# A nanobody against a VRR-NUC domain protein: an acidic loop beside a greasy helix

## The glutamate at the centre of the site

The most distinctive residue of this site is a glutamate on the target that three binder residues hold at once. The target is a VRR-NUC domain-containing protein from Alphaproteobacteria, and the binder is a nanobody, numbered here sequentially along the chain shown. All structures and binding effects described here are predictions; nothing has been measured.

Target sequence: MSFRVLDALPALVHRFGETVNKVPDDRNGRLGLENKKVMGFKTGGGKAIGLDVYPANLDCVRLWIEPPAPPPMAGIILLEPKKCADLRRRELSALADAKGIYIEAKSRTAFEALLEWYS

Starting nanobody: QVQLQESGGGLVQAGGSLRLSCAASGRIFSDEAMGWFRQAPGKEREFVAAVSWSSGRTYNADSVKGRFTISRDNAKNTVSLQMNSLKPEDTAVYYCAAGFLIAGGLFLPIYWGQGTQVTVSS

Co-folded model of the target and the binder:
Amino acid sequence: MSFRVLDALPALVHRFGETVNKVPDDRNGRLGLENKKVMGFKTGGGKAIGLDVYPANLDCVRLWIEPPAPPPMAGIILLEPKKCADLRRRELSALADAKGIYIEAKSRTAFEALLEWYS
Amino acid sequence: QVQLQESGGGLVQAGGSLRLSCAASGRIFSDEAMGWFRQAPGKEREFVAAVSWSSGRTYNADSVKGRFTISRDNAKNTVSLQMNSLKPEDTAVYYCAAGFLIAGGLFLPIYWGQGTQVTVSS
């Protein structure tokens, strides 16, 4: 069984509560959430974390976190820096413009270890 | 955390109507949605309908458009599914879900109810 966005998202909501990157509805009534590609959160220590929810990436778990990169951890893969306009929201700006460390968590165990390390 | 409690399932004749309700305990955030999925015997669980918690905008699967209406009551933390013109093909276990709407209009469920059986007889 692969580790996917749907497996990771409940843990982020449980740990950090509601997302911080609201997108306003457009004037034609289309929900801003329908264009959301990042589910952004703040840790208790005030650091940003973003879950990549772009439709093509739902079958894996990829995240942005604030520097520095985590130490080597089993199941955590550092990926090429990645830009996403959704990260330019004030609440996530520490991750914007490729400033965020873009990573993949290959398993629930790896993901939970990463979150424990990242506060 | 959100816990979901469904009600309203049962047996109904084809052409009839049924109303499902789902009560959520815990907080539903403004950028979340609630909705319904169903699973018929031998089939994968499929999306039925969802409603955005903040805007009230609704989304329906093509197979139920014009027949099913989802609605919400933010004050009572409930979502309901009015099912009209029921067909034997609508027979399934119906699951309430809470989660997020994301790009492309996709509903990502996080929390699930236990399911309620809907059986439509000919």

That glutamate is Glu34 of the target. In the starting model, the backbones of Ala103 and Gly104 in the binder's CDR3 hydrogen-bond with its backbone, and Tyr59 of CDR2 hydrogen-bonds to it as well. On one side lies a greasy patch made of target residues Leu6, Leu9, Pro10, Val13, Met39, Val53 and Leu58, which is covered by CDR3. On the other side runs a polar loop carrying Glu18, Lys22, Asp25 and Asp26, which faces CDR1 and CDR2. The starting design is the first current lead.

## The greasy patch and the first loops

Step 1 combines two mutations, serine 52 to aspartate in CDR2 and leucine 108 to tyrosine in CDR3. Predicted binding is much weaker, and the current lead stays. In the lead, Ser52 rests against the target's Leu31, while Leu108 sits between Leu6 and Leu58. The model of the double mutant is too uncertain for its contacts to be read, so neither mutation can be singled out. Tyrosine does bring a polar hydroxyl to an oily spot, which may contribute.

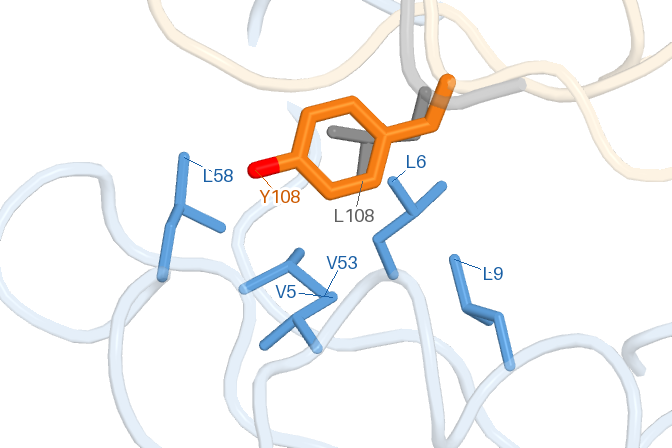
Close-up of leucine 108 to tyrosine, with the old side chain in gray, the new one in orange and target residues Val5, Leu6, Leu9, Val53 and Leu58 in blue. The close-ups each come from a single predicted structure, whose polar contacts are dashed; the description keeps to bonds found in a majority of the models.

Step 2 pairs phenylalanine 29 to lysine in CDR1 with isoleucine 110 to tryptophan near the end of CDR3. The pair is predicted to be strongly deleterious, and it is not carried forward. Phe29 lies against the target's Glu18 in the lead, and Ile110 against Leu9 and Pro10 on the helix. Again the modelled complex is not reliable enough to show what replaces these contacts. Tryptophan's bulk may be hard to fit against the helix, but the two mutations are not separated.

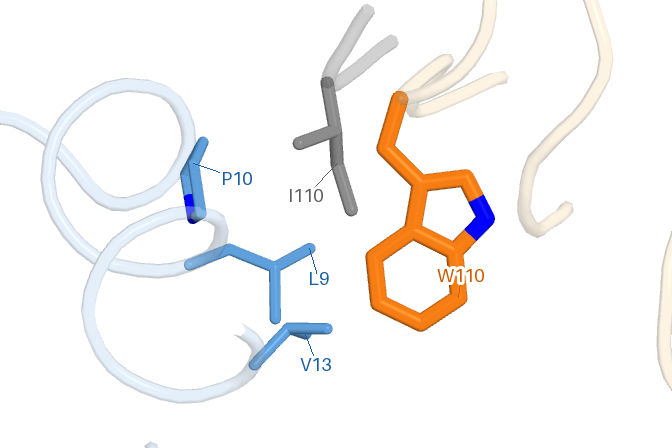
Close-up of isoleucine 110 to tryptophan, with target residues Leu9, Pro10 and Val13.

Step 3 changes serine 30 to aspartate in CDR1 and serine 55 to asparagine in CDR2. Predicted binding is essentially unchanged, so the current lead remains. Residue 30 only grazes the target's Lys22, before and after. Asn55 does more than the serine: its side chain hydrogen-bonds to Asp25 and to the backbone of Gly29. Elsewhere, the binder's Asp31 loses its contact with Leu33, and Ala103 loses its backbone bond with Glu34. Gains and losses may simply cancel.

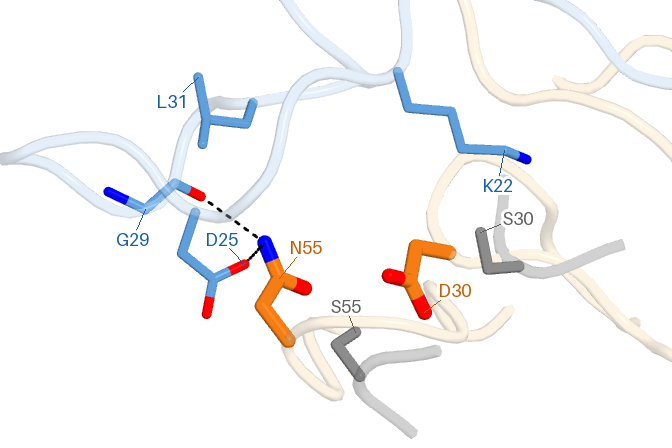
Close-up of serine 55 to asparagine and serine 30 to aspartate, with target residues Lys22, Asp25, Gly29 and Leu31.

## CDR2 and its neighbours along the charged loop

Step 4 joins tryptophan 53 to histidine in CDR2 with isoleucine 110 to valine in CDR3. Predicted binding is improved, and both mutations enter the new current lead. Position 53 has no lasting contact with the target in either model. Val110 keeps Leu9 and Pro10 and adds Val13, which suggests that a smaller greasy side chain suits the helix. Ser52 now hydrogen-bonds to Glu34, and Leu101 pairs with it through the backbone, although Asp31 gives up its salt bridge with Lys36. How much each mutation contributes is unknown.

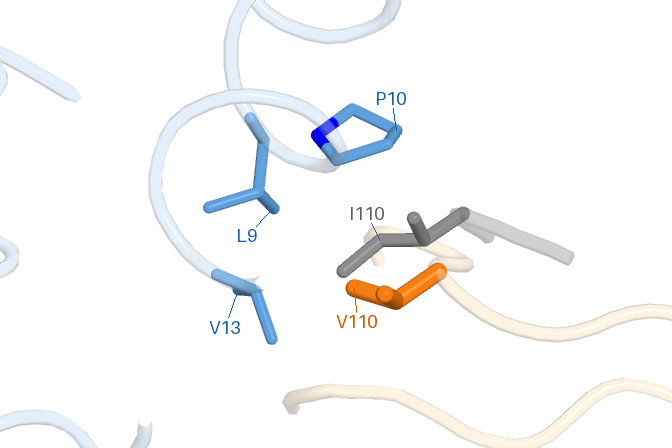
Close-up of isoleucine 110 to valine, with target residues Leu9, Pro10 and Val13.

Step 5 tries glutamate 32 to aspartate in CDR1 together with tyrosine 59 to threonine in CDR2. The predicted effect is neutral, and the lead does not change. The binder's Glu32 touches Gly32 and Leu33 of the target and hydrogen-bonds to the backbone of Leu33; the shorter aspartate reaches none of this. Tyr59, by now only skimming Glu34, becomes a threonine with no lasting contact. These losses would suggest a penalty, and the contacts do not explain why none is predicted.

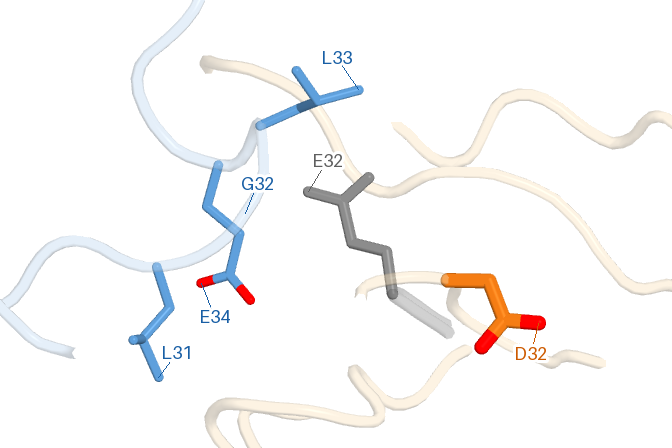
Close-up of glutamate 32 to aspartate, with target residues Leu31, Gly32, Leu33 and Glu34.

Step 6 is a single mutation, serine 55 to aspartate in CDR2. It is predicted to be deleterious, and the current lead is kept. The serine lightly touches Leu31 and Glu34, whereas the aspartate places a negative charge near the negative Glu34. Repulsion between the two is the likely reason. In CDR3, Ala103 also loses its backbone bond with Lys36.

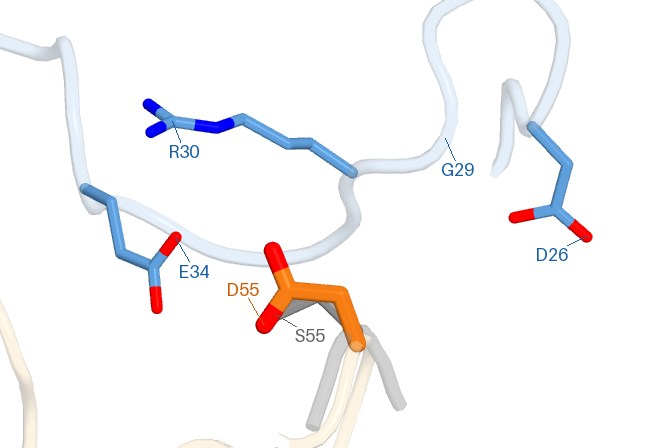
Close-up of serine 55 to aspartate, with target residues Asp26, Gly29, Arg30 and Glu34.

Step 7 replaces the same residue of the current lead, serine 55 to glycine. The predicted effect is positive, and the glycine is carried forward. Gly55 itself makes only slight contact with Asp25, but its neighbours engage that residue: Ser54 hydrogen-bonds to it through both backbone and side chain, and Ser52 switches to it from Glu34. Losing a side chain probably lets CDR2 settle closer to the acidic loop. The price is the backbone bond between Leu101 and Glu34.

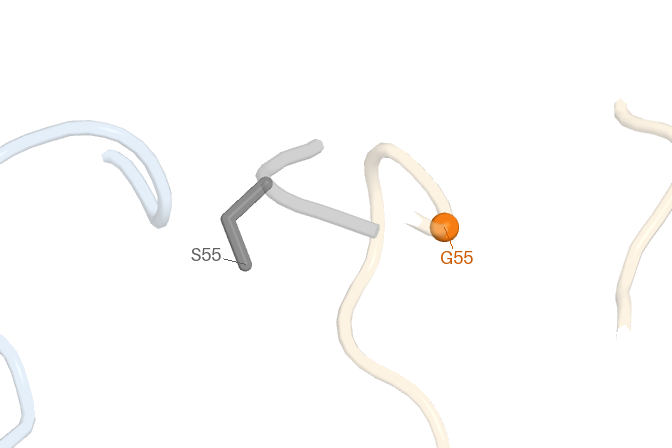
Close-up of serine 55 to glycine, with the old binder laid onto the new pose and no target residue near enough to be drawn.

## From the CDR3 core to the rim

Step 8 combines serine 52 to glycine in CDR2 with phenylalanine 100 to arginine in CDR3. Predicted binding is sharply reduced, and neither mutation is kept. Gly52 cannot make the serine's hydrogen bond to Asp25. Arg100 touches more of the target than the phenylalanine did, meeting Leu9, Val13 and Met39 and hydrogen-bonding to Thr19. More contact is evidently not enough here, perhaps because a positive charge is poorly placed among greasy side chains. The pair leaves the blame undivided.

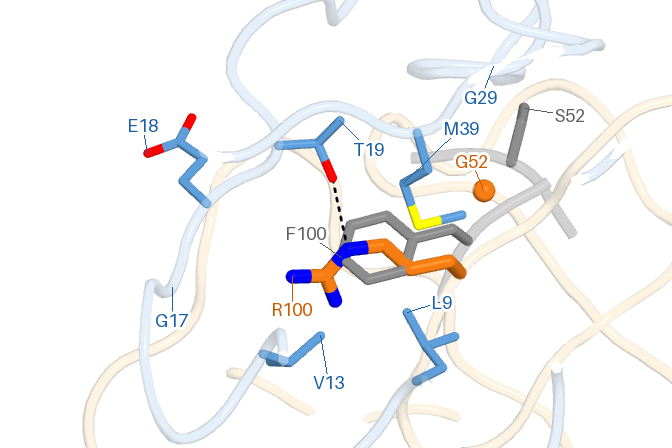
Close-up of phenylalanine 100 to arginine and serine 52 to glycine, with target residues Leu9, Val13, Gly17, Glu18, Thr19, Gly29 and Met39.

Step 9 is arginine 27 to serine, at the start of CDR1. Predicted binding is weaker, so the arginine stays. Neither side chain has a steady contact with the target. Phe100 gains Leu33 and Leu101 gains Glu34, while Arg57 loses a hydrogen bond to the backbone of Asp25. These shifts do not account convincingly for the result.

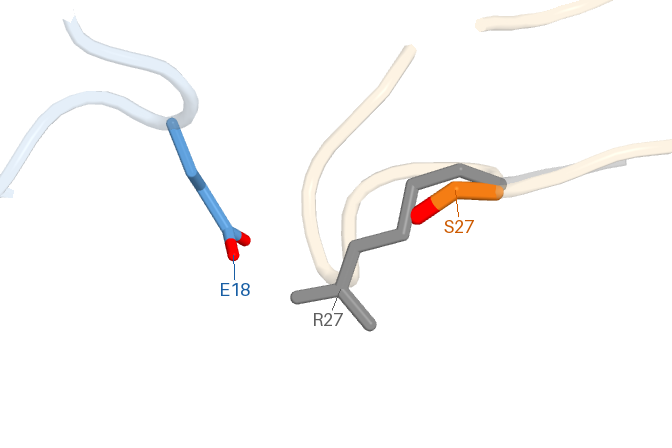
Close-up of arginine 27 to serine, with target residue Glu18.

Step 10 brings serine 30 to leucine in CDR1 and serine 54 to glutamate in CDR2. The pair is predicted to be strongly deleterious, and the lead is unchanged. Leu30 still brushes Glu18 but no longer reaches Lys22. At position 54, the serine's hydrogen bonds to Asp25 disappear, and the glutamate lies against Leu31 instead. A negative side chain is a likely misfit beside Asp25, though the change at residue 30 may also matter.

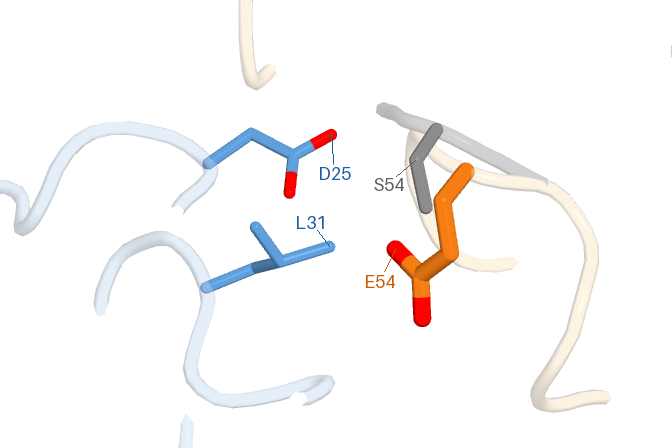
Close-up of serine 54 to glutamate, with target residues Asp25 and Leu31.

Step 11 pairs serine 30 to arginine with leucine 108 to phenylalanine. Predicted binding is far weaker, and both mutations are dropped. Leu108 nestles among Leu6, Leu9 and Val53 in the lead, while Ser30 skims Glu18 and Lys22. The new arrangement cannot be modelled with confidence, so the contacts offer no explanation. Phenylalanine is greasy too, so any fault at position 108 may be one of size or shape.

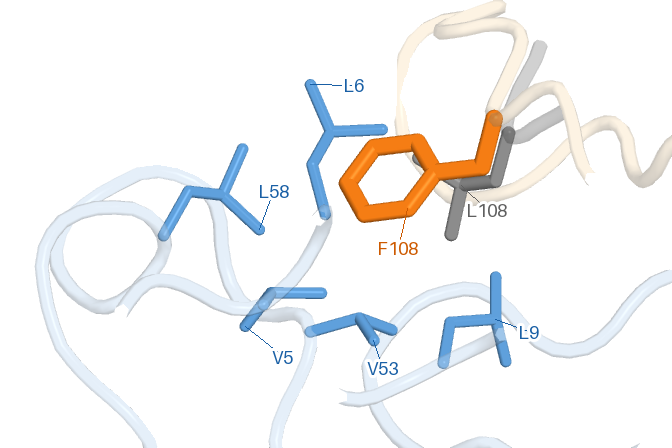
Close-up of leucine 108 to phenylalanine, with target residues Val5, Leu6, Leu9, Val53 and Leu58.

Step 12 changes serine 30 to threonine and serine 54 to aspartate. Predicted binding is again greatly reduced, and the current lead holds. Thr30 gains a backbone hydrogen bond to Glu18. Asp54, however, sets its negative charge close to that of Asp25, where the serine had been hydrogen-bonding, and Ser52 loses its own bond to Asp25. Charge repulsion is the plausible reason, with the usual caution about a paired change.

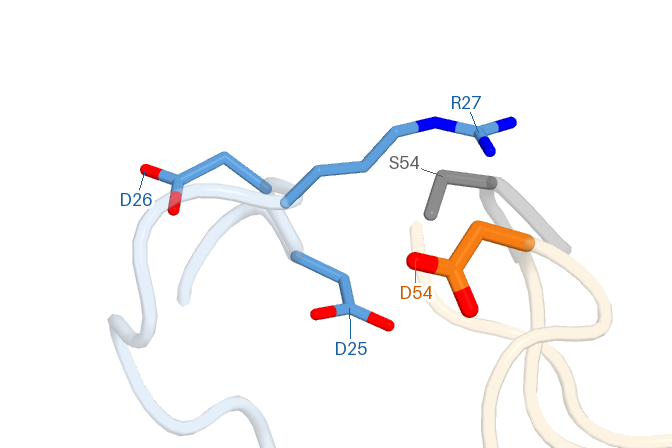
Close-up of serine 54 to aspartate, with target residues Asp25, Asp26 and Arg27.

## The CDR1 tip and the foot of CDR3

Step 13 joins aspartate 31 to asparagine in CDR1 with leucine 106 to isoleucine in CDR3. The pair is predicted to be beneficial, and both mutations are carried into the new lead. Asp31 contacts Lys22 and forms a salt bridge with Lys36. Asn31 gives these up, but its side chain hydrogen-bonds to the backbone of Val23 and it rests against Leu33. Ile106 keeps Pro55 and adds Leu58. Nearby, Ser30 now hydrogen-bonds to Glu18 and His53 meets Pro24. A neutral side chain may suit this partly acidic surface better, but the two mutations are not tested apart.

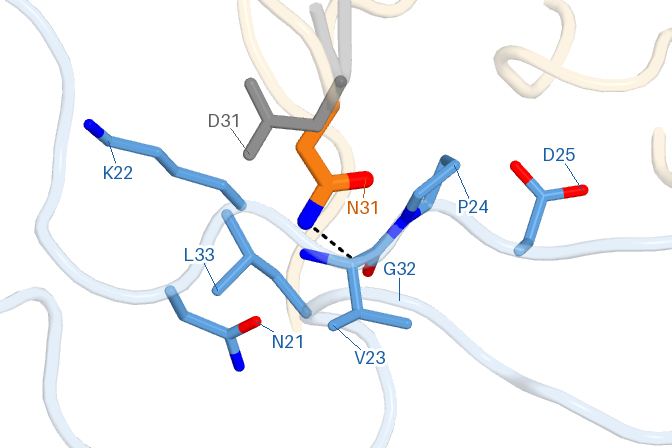
Close-up of aspartate 31 to asparagine, with target residues Asn21, Lys22, Val23, Pro24, Asp25, Gly32 and Leu33.

Step 14 is proline 109 to lysine in CDR3. Predicted binding is much reduced, and the proline is retained. Both side chains lie against Leu6, so the contact survives in name while its character changes: a charged chain probably suits a greasy leucine poorly. Asn31 also loses its bond to the backbone of Val23.

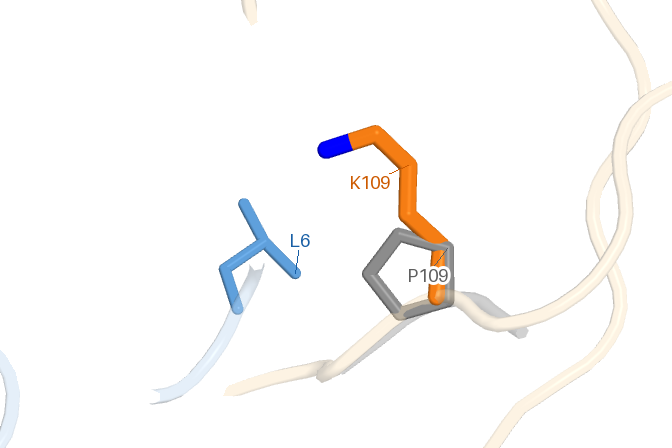
Close-up of proline 109 to lysine, with target residue Leu6.

Step 15 is isoleucine 102 to valine, in the middle of CDR3. Predicted binding is unchanged, and the isoleucine stays. It touches Val53 and Leu58; the valine touches Val53 and Met39. One greasy contact replaces another, which fits the flat result.

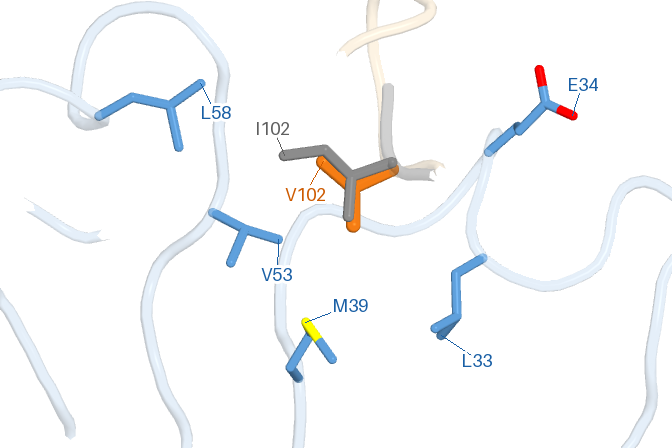
Close-up of isoleucine 102 to valine, with target residues Leu33, Glu34, Met39, Val53 and Leu58.

## The final complex

The best design is the lead from step 13. It carries asparagine 31, histidine 53, glycine 55, isoleucine 106 and valine 110, and its predicted binding is far stronger than that of the starting nanobody.

Final nanobody: QVQLQESGGGLVQAGGSLRLSCAASGRIFSNEAMGWFRQAPGKEREFVAAVSHSGGRTYNADSVKGRFTISRDNAKNTVSLQMNSLKPEDTAVYYCAAGFLIAGGIFLPVYWGQGTQVTVSS

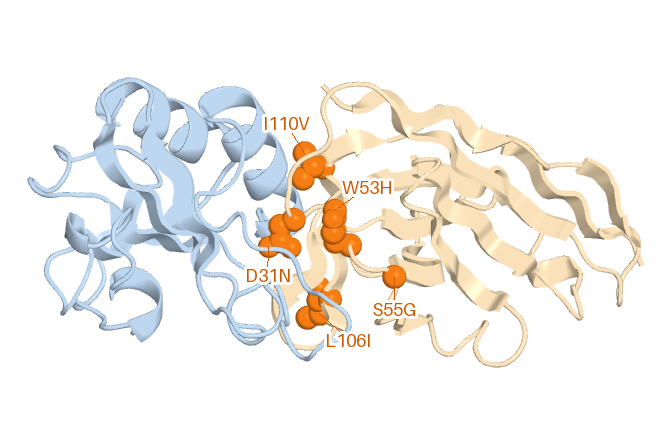
The whole final complex, target in pale blue and binder in pale orange, with the side chains that differ from the start shown as orange spheres.

## What this target wants from a binder

The predictions favor a greasy CDR3 against the helix and its surroundings. Valine at 110 belongs to an improved pair, while tryptophan there belongs to a failed one. Leucine at 108 outlasts tyrosine and phenylalanine, though both were tested with partners. Proline 109 should not become lysine, a result that stands on its own. Position 102 accepts isoleucine or valine equally, isoleucine at 106 arrives in a favorable pair, and phenylalanine at 100 looks safer than arginine.

Facing Asp25 and Glu34, CDR2 needs small, uncharged residues. Glycine is best at 55 and aspartate is harmful, both shown by single mutations. Serine at 54 hydrogen-bonds to Asp25, and both acidic replacements sit in strongly unfavorable pairs. In the final model, Arg57 forms salt bridges with Asp25 and Glu34, a sensible match of charge that no step tests.

In CDR1, asparagine at 31 is favored as part of a pair, and arginine 27 is worth keeping even though its contacts do not show why. The main things to avoid are added negative charge beside Asp25 and Glu34, and charged side chains against the greasy patch.